The target is the exodeoxyribonuclease V alpha chain from Bacillaceae, possibly a single domain of it.

Target sequence: MRRKKAGGWLLQEQQILALDGRTFIKGVCLAVIFHNEETLYTVVRVRVEETNEAPVEEEVVVTGYFPRLNEGDVYIFYGQFRQHPRFGRQYAASQFRKQLPNTKEGVIHYLSSGLFKGIGKKTAAAIVETLGENAIAAILRDPKALERVPKLTKKKGEAAVRCASRPRRA

Starting minibinder sequence: MILEFERKPDGRFRVVLVYFEDGRRRRMELEMSREDFVKFWALVERHNGDMPAVLRAERRETAAGRLRIRLIAEREQ

A model of the two together, with the target as the first chain:
């Protein structure tokens, strides 16, 4: 039984995973084995993180009609296993969604969204990779923590301080 | 933010968005061609899933005639 967690955004994501009883595989895209750009038919290898299927291997092959997926990103696939005569079990997904990690990806999104070109996704990711999921608090406590972020320009560091300080939030 | 996609039997894509804006939870259900789905997904990636920014960009693309998206349902809580 999946327990609810506090927090509106994360709680909604977890409820959707189990809400309608659909079978699913949540996991990390390890490799895009095949992607047809004309039809979007896609075959990917996925490291399983969570599922209501059983039994399931640590890694599964997922098929379906997707945009080009990114290796390293987390997705949730809704579908069913099918037996392929030559390739074995594959998970034929009829639906998918991208799962944003609550802590690091949420902070990356916050730092890189809604700003007037202060910080892009790659810069925000470097900040979060260096400072952790508590990067906003770390910046507010000591802006010099940004000096540990590799390849961060002075201009972008100043933008990150402004984003973390968000004067419009009450 | 939640983005769910489904390829319908006719080849079109159903997209469901759930996101927060101005302290309110919004849910939109959209329908689009495969070609427009690829373009829409590119906007989502470009804006790091910031749905207000994605939708502003979508409105610009629609006005320019480069995007065609049908709104099926919309709710606000």
């Amino acid at each position: 039984m999946r327990r609810k967690k506090a927090g509106g955004w994360l709680l909604q994501e977890q409820q959707i995973l189990a809400l309608d009883g659909r079978t699913f595989i949540k996991g990390v895209c390890l490799a895009v084995i095949f992607h047809n750009e004309e039809t979007l038919y896609t075959v990917v290898r996925v490291r399983v993180e969570e599922t209501n299927e059983a039994p399931v291997e640590e890694e599964v092959v997922v098929t379906g009609y997707f945009p080009r997926l990114n290796e390293g990103d987390v997705y949730i696939f809704y579908g069913q296993f099918r037996q392929h005569p030559r390739f074995g079990r594959q998970y034929a997904a009829s639906q998918f969604r991208k799962q944003l990690p609550n802590t690091k990806e949420g902070v990356i999104h916050y730092l890189s969204s809604g700003l007037f070109k202060g910080i892009g996704k790659k810069t925000a990711a470097a900040i979060v990779e260096t400072l952790g999921e508590n990067a906003i608090a770390a910046i507010l406590r000591d802006p010099k923590a940004l000096e540990r972020v590799p390849k961060l320009t002075k201009k972008k560091g100043e933008a990150a301080v402004r984003c973390a300080s968000r004067p419009r939030r009450a | 933010m939640i983005l769910e996609f489904e390829r319908k039997p006719d080849g079109r894509f159903r997209v469901v968005l759930v996101y927060f804006e101005d302290g309110r939870r919004r849910r939109m259900e959209l329908e689009m061609s495969r070609e427009d789905f690829v373009k829409f997904w590119a906007l989502v990636e470009r804006h790091n899933g910031d749905m207000p920014a994605v939708l502003r960009a979508e409105r610009r693309e629609t006005a320019a005639g480069r995007l065609r998206i049908r709104l099926i349902a919309e709710r606000e809580q």

All structures and changes in binding described here were predicted by computation, and none was observed experimentally.

## Step 1: Position 7

Mutating arginine 7 to histidine, in the binder's first strand, gave a far better predicted binder, which became the working design. Arg7 had packed against target Tyr65. His7 kept that contact and added a backbone hydrogen bond with target Ser94. As the binder shifted, its Phe13 also reached Tyr65, while its Glu6 lost a hydrogen bond to target Gln95. The compact ring may have let the strand pair further along the target's own strand.

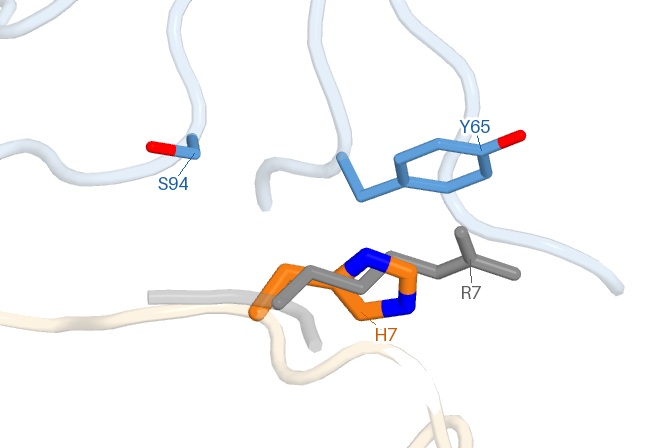
Arginine 7 to histidine near target Tyr65 and Ser94, with the old side chain gray, the new one orange and target residues blue. Only one of the repeated predictions is pictured each time, with dashes for its possible hydrogen bonds; the text follows the consensus of the predictions, so the two can differ.

## Step 2: Positions 2 and 3

Isoleucine 2 to glutamate, together with leucine 3 to isoleucine, made a poorer predicted binder and was not kept. Glu2 retained the packing on target Arg97, formed a salt bridge with it and touched target Ile16. Ile3 preserved the backbone hydrogen bond with target Lys98 but lost leucine's contact with target Leu100. That hydrophobic loss may have outweighed the new charge pair, although the two mutations could not be judged separately.

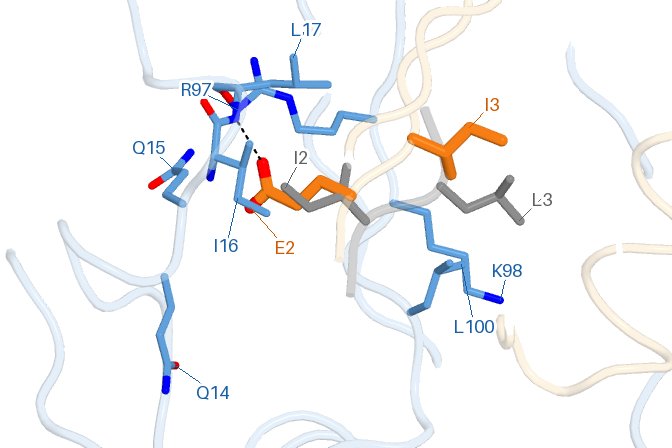
Isoleucine 2 to glutamate and leucine 3 to isoleucine, with target Ile16, Arg97, Lys98 and Leu100.

## Step 3: Positions 4 and 5

With glutamate 4 to aspartate and phenylalanine 5 to valine, the design was a better predicted binder, and both mutations were carried forward. Glu4 had formed a salt bridge with target Arg22. The shorter Asp4 paired with target Arg97 instead and hydrogen-bonded to target Gln95. Val5, like the phenylalanine, packed on target Phe96 and bonded to its backbone. Binder Met1 also gained a backbone hydrogen bond with target Leu100. Valine's preference for strands may have helped extend the pairing, but neither mutation could be credited alone.

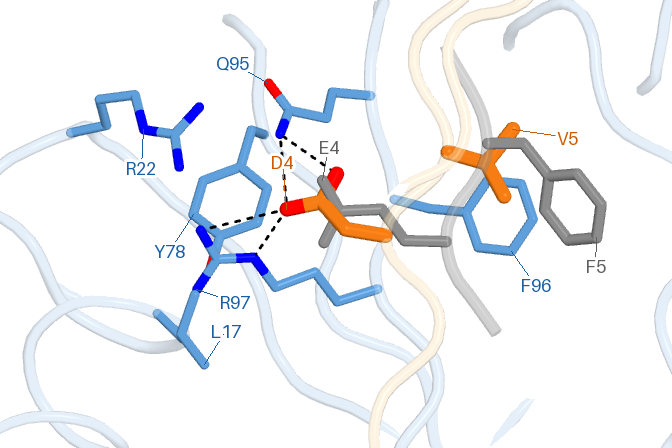
Glutamate 4 to aspartate and phenylalanine 5 to valine, with target Arg22, Gln95, Phe96 and Arg97.

## Step 4: Positions 25 and 34

Combining arginine 25 to tryptophan with arginine 34 to tyrosine produced a far poorer predicted binder, so the working design stood. Arg25, in the binder's third strand, had no stable target contact, whereas Trp25 lay against target Ile139, Leu140, Pro143 and Ser165. In the first helix, Tyr34 hydrogen-bonded to the backbone of target Thr39 but gave up arginine's packing on target Leu40. Binder Met1, Phe13 and Trp41 lost contacts with target Leu100, Leu40 and Phe96, respectively. The new patch seemingly came at the expense of the main site.

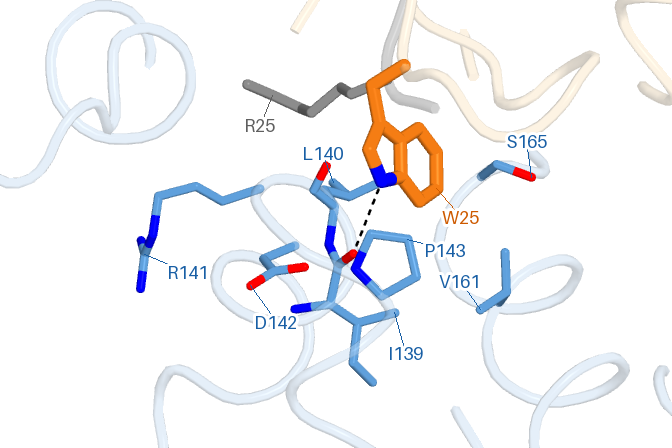
Arginine 25 to tryptophan near target Ile139, Leu140, Pro143 and Ser165, with the earlier binder laid onto the new pose.

## Step 5: Position 4

Aspartate 4 to glutamine left the design an equivalent predicted binder and was not adopted. Gln4 still hydrogen-bonded to target Gln95 and packed on target Arg97, but the neutral amide could not form the salt bridge. Binder Ile2 picked up a contact with target Ile16. The charge at position 4 thus appeared dispensable when the hydrogen bond remained.

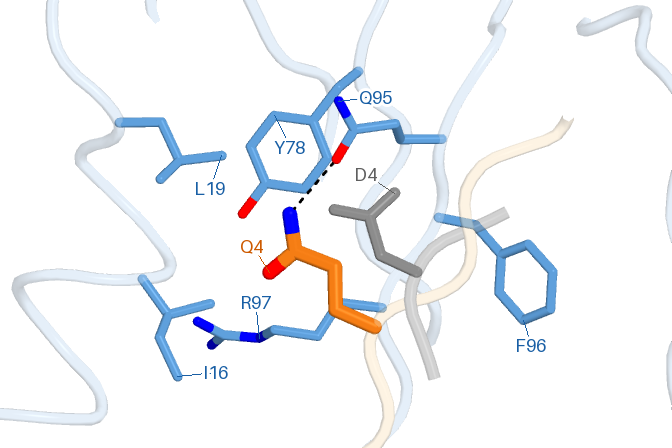
Aspartate 4 to glutamine, with target Ile16, Gln95 and Arg97.

## Step 6: Position 37

A far poorer predicted binder resulted from phenylalanine 37 to tryptophan, and the phenylalanine was retained. From the binder's first helix, Phe37 had packed on target Leu40 and Pro67. Trp37 kept Pro67 but exchanged Leu40 for target Phe96, and the binder moved. The larger ring system probably fitted this hydrophobic patch less well, with Phe96 an inadequate substitute for Leu40.

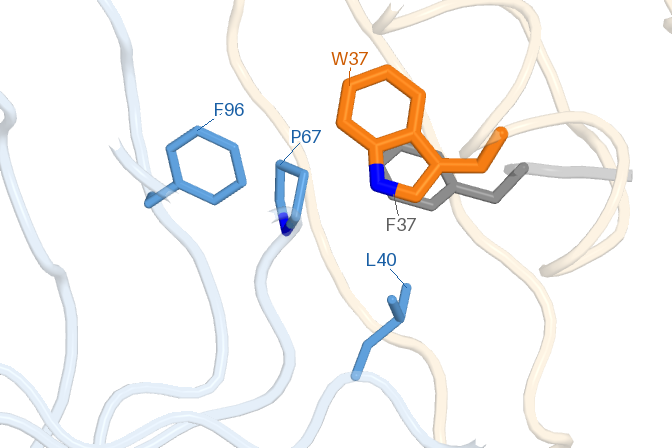
Phenylalanine 37 to tryptophan, with target Leu40, Pro67 and Phe96.

## Step 7: Positions 25 and 34

Arginine 25 to glutamate and arginine 34 to tryptophan together yielded a far poorer predicted binder and were discarded. Glu25, at a previously unengaged position, contacted target Gly8 and Trp9 and hydrogen-bonded to the backbone of target Trp9 and Leu10. Trp34 stayed on target Leu40 but touched target Glu38 in place of Thr39. A rigid ring may suit this loop less than a flexible, positive arginine does, though the mutation at position 25 could also have been responsible.

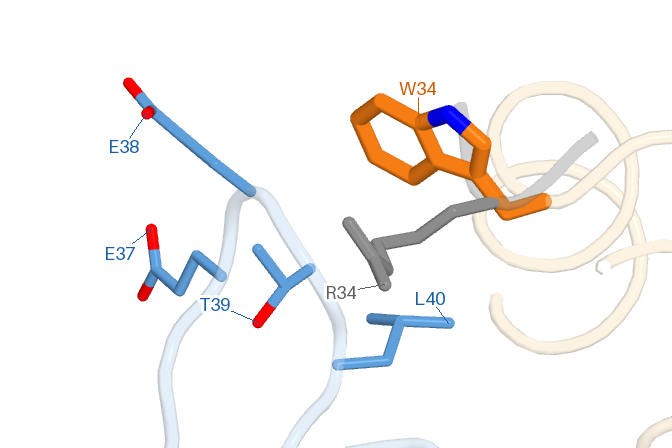
Arginine 34 to tryptophan, with target Glu38, Thr39 and Leu40.

## Step 8: Positions 5 and 49

The variant carrying valine 5 to tyrosine and glycine 49 to threonine was a far poorer predicted binder and was set aside. It could not be placed reliably on the target, so its contacts were unknown. Val5 had packed on target Phe96 in the middle of the paired strand, while Gly49, in a binder loop, had only grazed target Leu100. Tyrosine may have disturbed the pairing, or threonine may have strained a loop that needed glycine's flexibility.

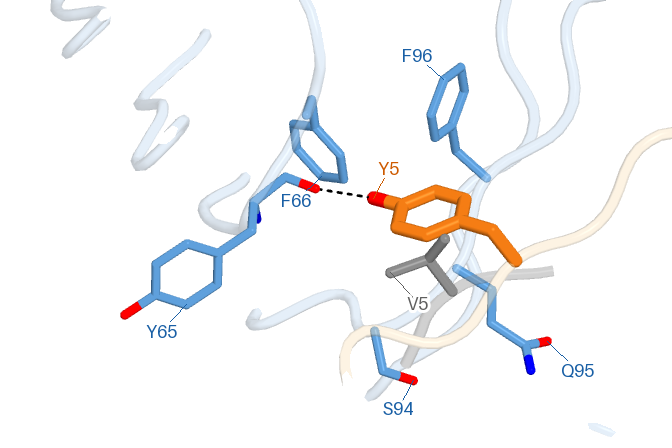
Valine 5 to tyrosine, with target Tyr65, Phe66 and Phe96.

## Step 9: Positions 3 and 34

Leucine 3 to tyrosine, paired with arginine 34 to phenylalanine, also gave a far poorer predicted binder, and neither was kept. Tyr3 held the backbone bond with target Lys98 and reached target Pro167. Phe34 packed on target Thr39 and Leu40, as arginine had. Binder Met1 moved its backbone bond from target Leu100 to Ser165, and binder Trp41 lost target Phe96. The binder seemed to have been drawn off its original seat. All three aromatic replacements of Arg34 fared badly, but each had come with a second mutation.

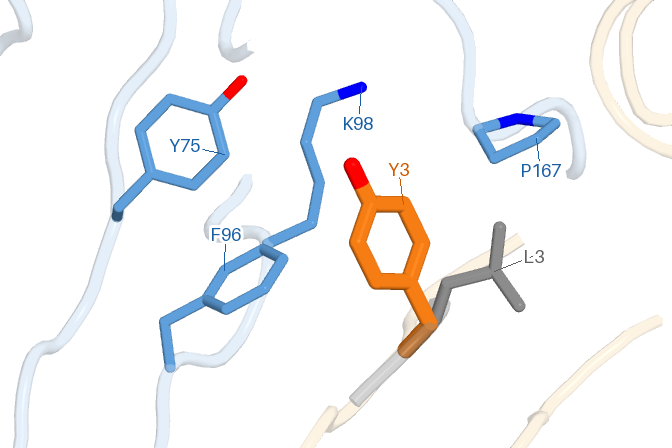
Leucine 3 to tyrosine near target Lys98 and Pro167, with the earlier binder laid onto the new pose.

## Step 10: Positions 5 and 7

Introducing valine 5 to glutamate and histidine 7 to glutamate made the design a far poorer predicted binder, and the working design was unchanged. No dependable bound arrangement emerged. Val5 and His7 had rested on target Phe96 and Tyr65, respectively, while their backbones paired with the target strand. Burying carboxylates against these aromatic rings would probably be costly, although the share of each mutation was unknown.

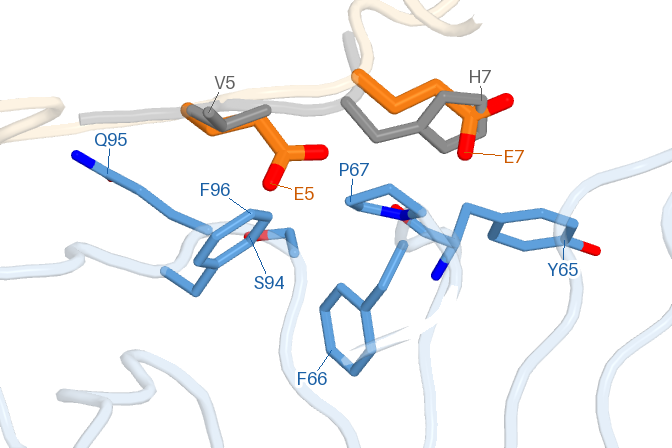
Valine 5 to glutamate and histidine 7 to glutamate near target Tyr65, Ser94 and Phe96, with the variant laid onto the earlier pose.

## Step 11: Position 13

Phenylalanine 13 to leucine, in the binder's second strand, was enough to make a far poorer predicted binder and was rejected. Phe13 had spanned target Leu40 and Tyr65, whereas the leucine variant had no well-defined position on the target. Since leucine is also hydrophobic, the site probably required the reach and flat face of the ring, whether to cover both target residues or to support the binder's own core.

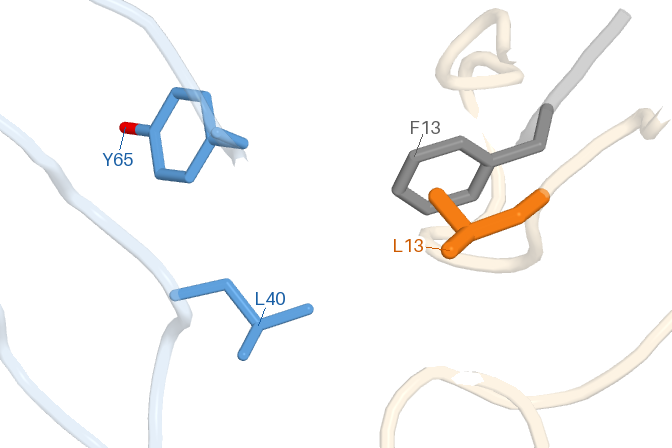
Phenylalanine 13 to leucine, with target Leu40 and Tyr65.

## Step 12: Position 5

On its own, valine 5 to tyrosine gave a far poorer predicted binder, so valine stayed. Tyr5 packed on target Pro67 as well as Phe96, but lost the backbone hydrogen bond with Phe96. The backbone bonds from binder Leu3 to target Lys98 and from binder Met1 to target Leu100 also disappeared, leaving much of the strand unpaired. Phenylalanine had been compatible with pairing in earlier designs, which pointed to the added hydroxyl more than to the ring. This mutation could by itself account for the result of step 8.

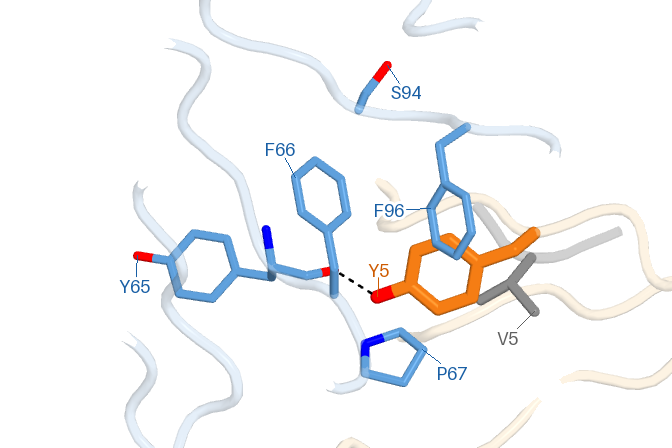
Valine 5 to tyrosine near target Pro67 and Phe96, with the earlier binder laid onto the new pose.

## Step 13: Position 6

After glutamate 6 to aspartate, the design was neither a better nor a poorer predicted binder, and the mutation was not taken up. Asp6 packed on target Gln95 just as Glu6 had. Side chains alternate direction along a strand, so position 6 probably faced away from the aromatic surface under positions 5 and 7, where its length mattered little.

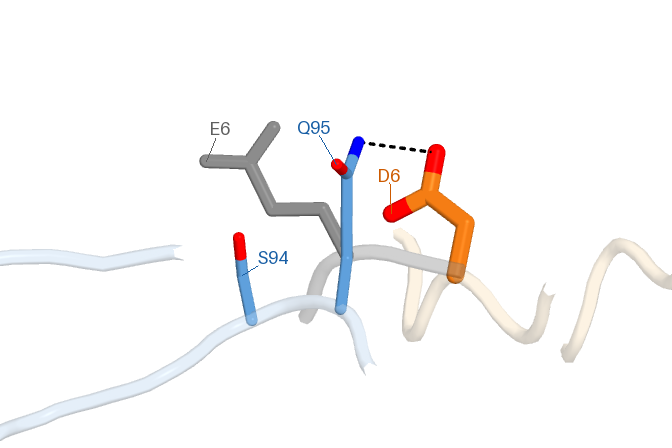
Glutamate 6 to aspartate, with target Ser94 and Gln95.

## Step 14: Position 6

Glutamate 6 to threonine gave a comparable predicted binder, and glutamate was retained. Thr6 only brushed target Ser94 and Gln95, giving up both the charge and the firmer packing on Gln95. Neither feature appeared to contribute much.

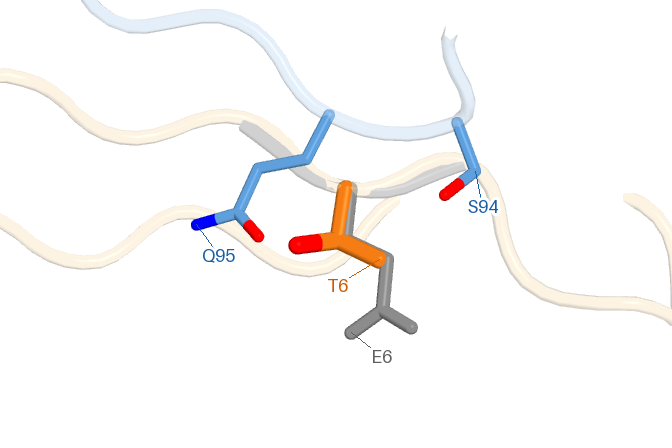
Glutamate 6 to threonine near target Ser94 and Gln95, with the earlier binder laid onto the new pose.

## Step 15: Position 4

Predicted binding was essentially unchanged by aspartate 4 to asparagine, which was not carried forward. Asn4 kept the hydrogen bond and packing with target Gln95 but no longer contacted target Arg97. Aspartate, glutamine and asparagine all bonded to Gln95 and performed alike, suggesting that a polar partner for that residue was sufficient here.

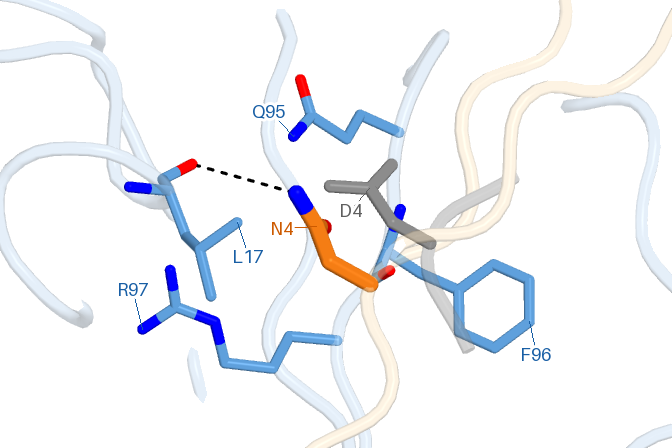
Aspartate 4 to asparagine, with target Gln95 and Arg97.

## Step 16: Positions 6 and 41

Glutamate 6 to serine with tryptophan 41 to methionine resulted in a far poorer predicted binder, and both were dropped. How this variant would sit on the target was uncertain. Glu6 had packed only on target Gln95, whereas Trp41, in the first helix, had covered target Pro67, Phe96 and Lys98. Because position 6 had tolerated other small residues, replacing the broad indole with a slender chain was the likelier cause, though it was not tested alone.

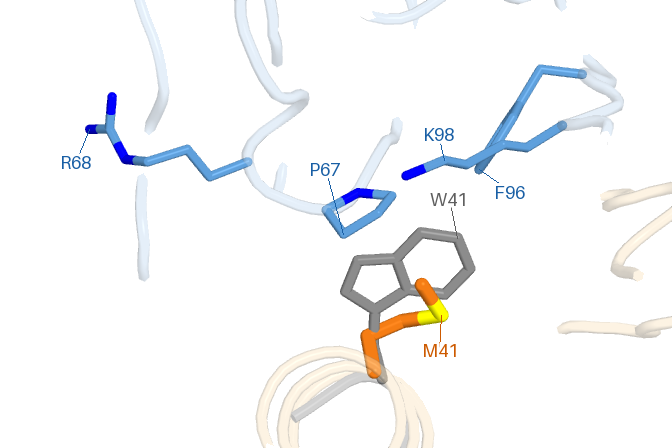
Tryptophan 41 to methionine near target Pro67, Phe96 and Lys98, with the variant laid onto the earlier pose.

## Step 17: Positions 2 and 3

Isoleucine 2 to glutamate and leucine 3 to isoleucine, the pair from step 2, now gave a better predicted binder and entered the working design. Glu2 again formed a salt bridge with target Arg97. In this background Leu3 had supplied only its backbone bond with target Lys98, and Ile3 added packing on Lys98 and target Leu100. Binder Met1 and Asp4 lost their packing on Leu100 and Arg97, respectively. The same pair that had once cost position 3 its Leu100 contact thus restored it, perhaps because Asp4 and Val5 had reseated the strand.

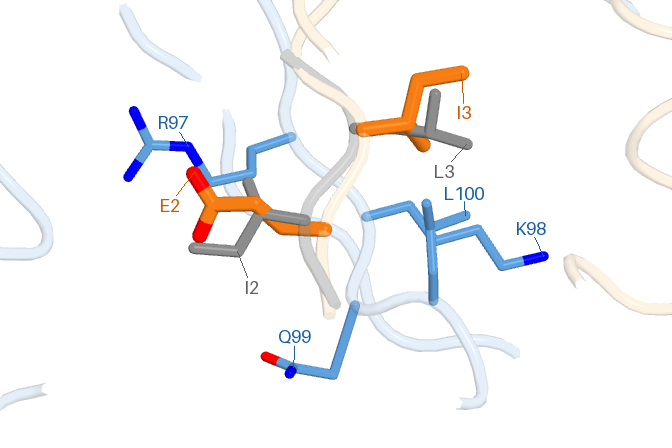
Isoleucine 2 to glutamate and leucine 3 to isoleucine near target Arg97, Lys98 and Leu100, with the earlier binder laid onto the new pose.

## The resulting design

The best design came from step 17 and was a far better predicted binder than the start, with a confidently modelled interface. It differed by Glu2, Ile3, Asp4, Val5 and His7, all in the first strand.

Final sequence: MEIDVEHKPDGRFRVVLVYFEDGRRRRMELEMSREDFVKFWALVERHNGDMPAVLRAERRETAAGRLRIRLIAEREQ

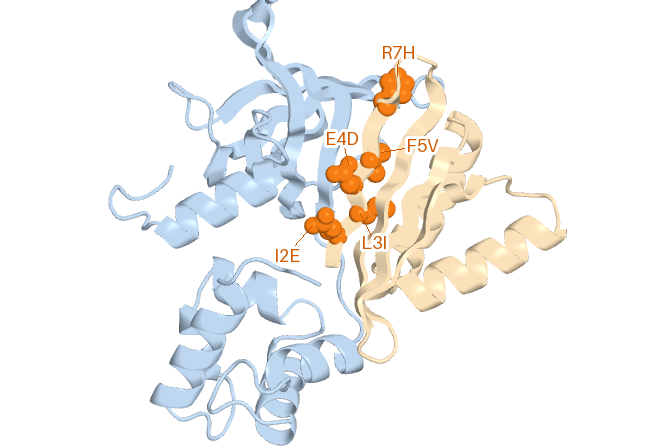
The whole final complex, with the target pale blue, the binder pale orange and side chains that differ from the start as orange spheres.

## What the predictions favored

The predictions favored a binder strand paired along the target, with positions 1, 3, 5 and 7 making backbone hydrogen bonds to target Leu100, Lys98, Phe96 and Ser94. The preferred side chains were valine at 5 against target Phe96 and histidine at 7 against target Tyr65. Isoleucine at 3, with glutamate at 2 facing target Arg97, helped only once Asp4 and Val5 were present. Position 4 accepted an acid or amide able to bond to target Gln95, and position 6 was tolerant of shorter polar residues.

Beside the strand, the predictions favored three aromatic binder residues: Phe13 on target Leu40 and Tyr65, Phe37 on target Leu40 and Pro67, and Trp41 on target Pro67, Phe96 and Lys98. Binder Arg34 along target Glu38 to Leu40 was best left in place. Binder Val38 on target Leu40 and binder Glu45, salt-bridged to target Lys98, completed the interface but were never varied.

The clearest mutations to avoid were tyrosine at 5, leucine at 13 and tryptophan at 37. Glutamates at 5 and 7, aromatics at 34 and methionine at 41 were disfavored only on evidence from paired mutations. New contacts on distant parts of the target did not compensate, in the predictions, for disturbing the strand pairing or the hydrophobic patch beside it.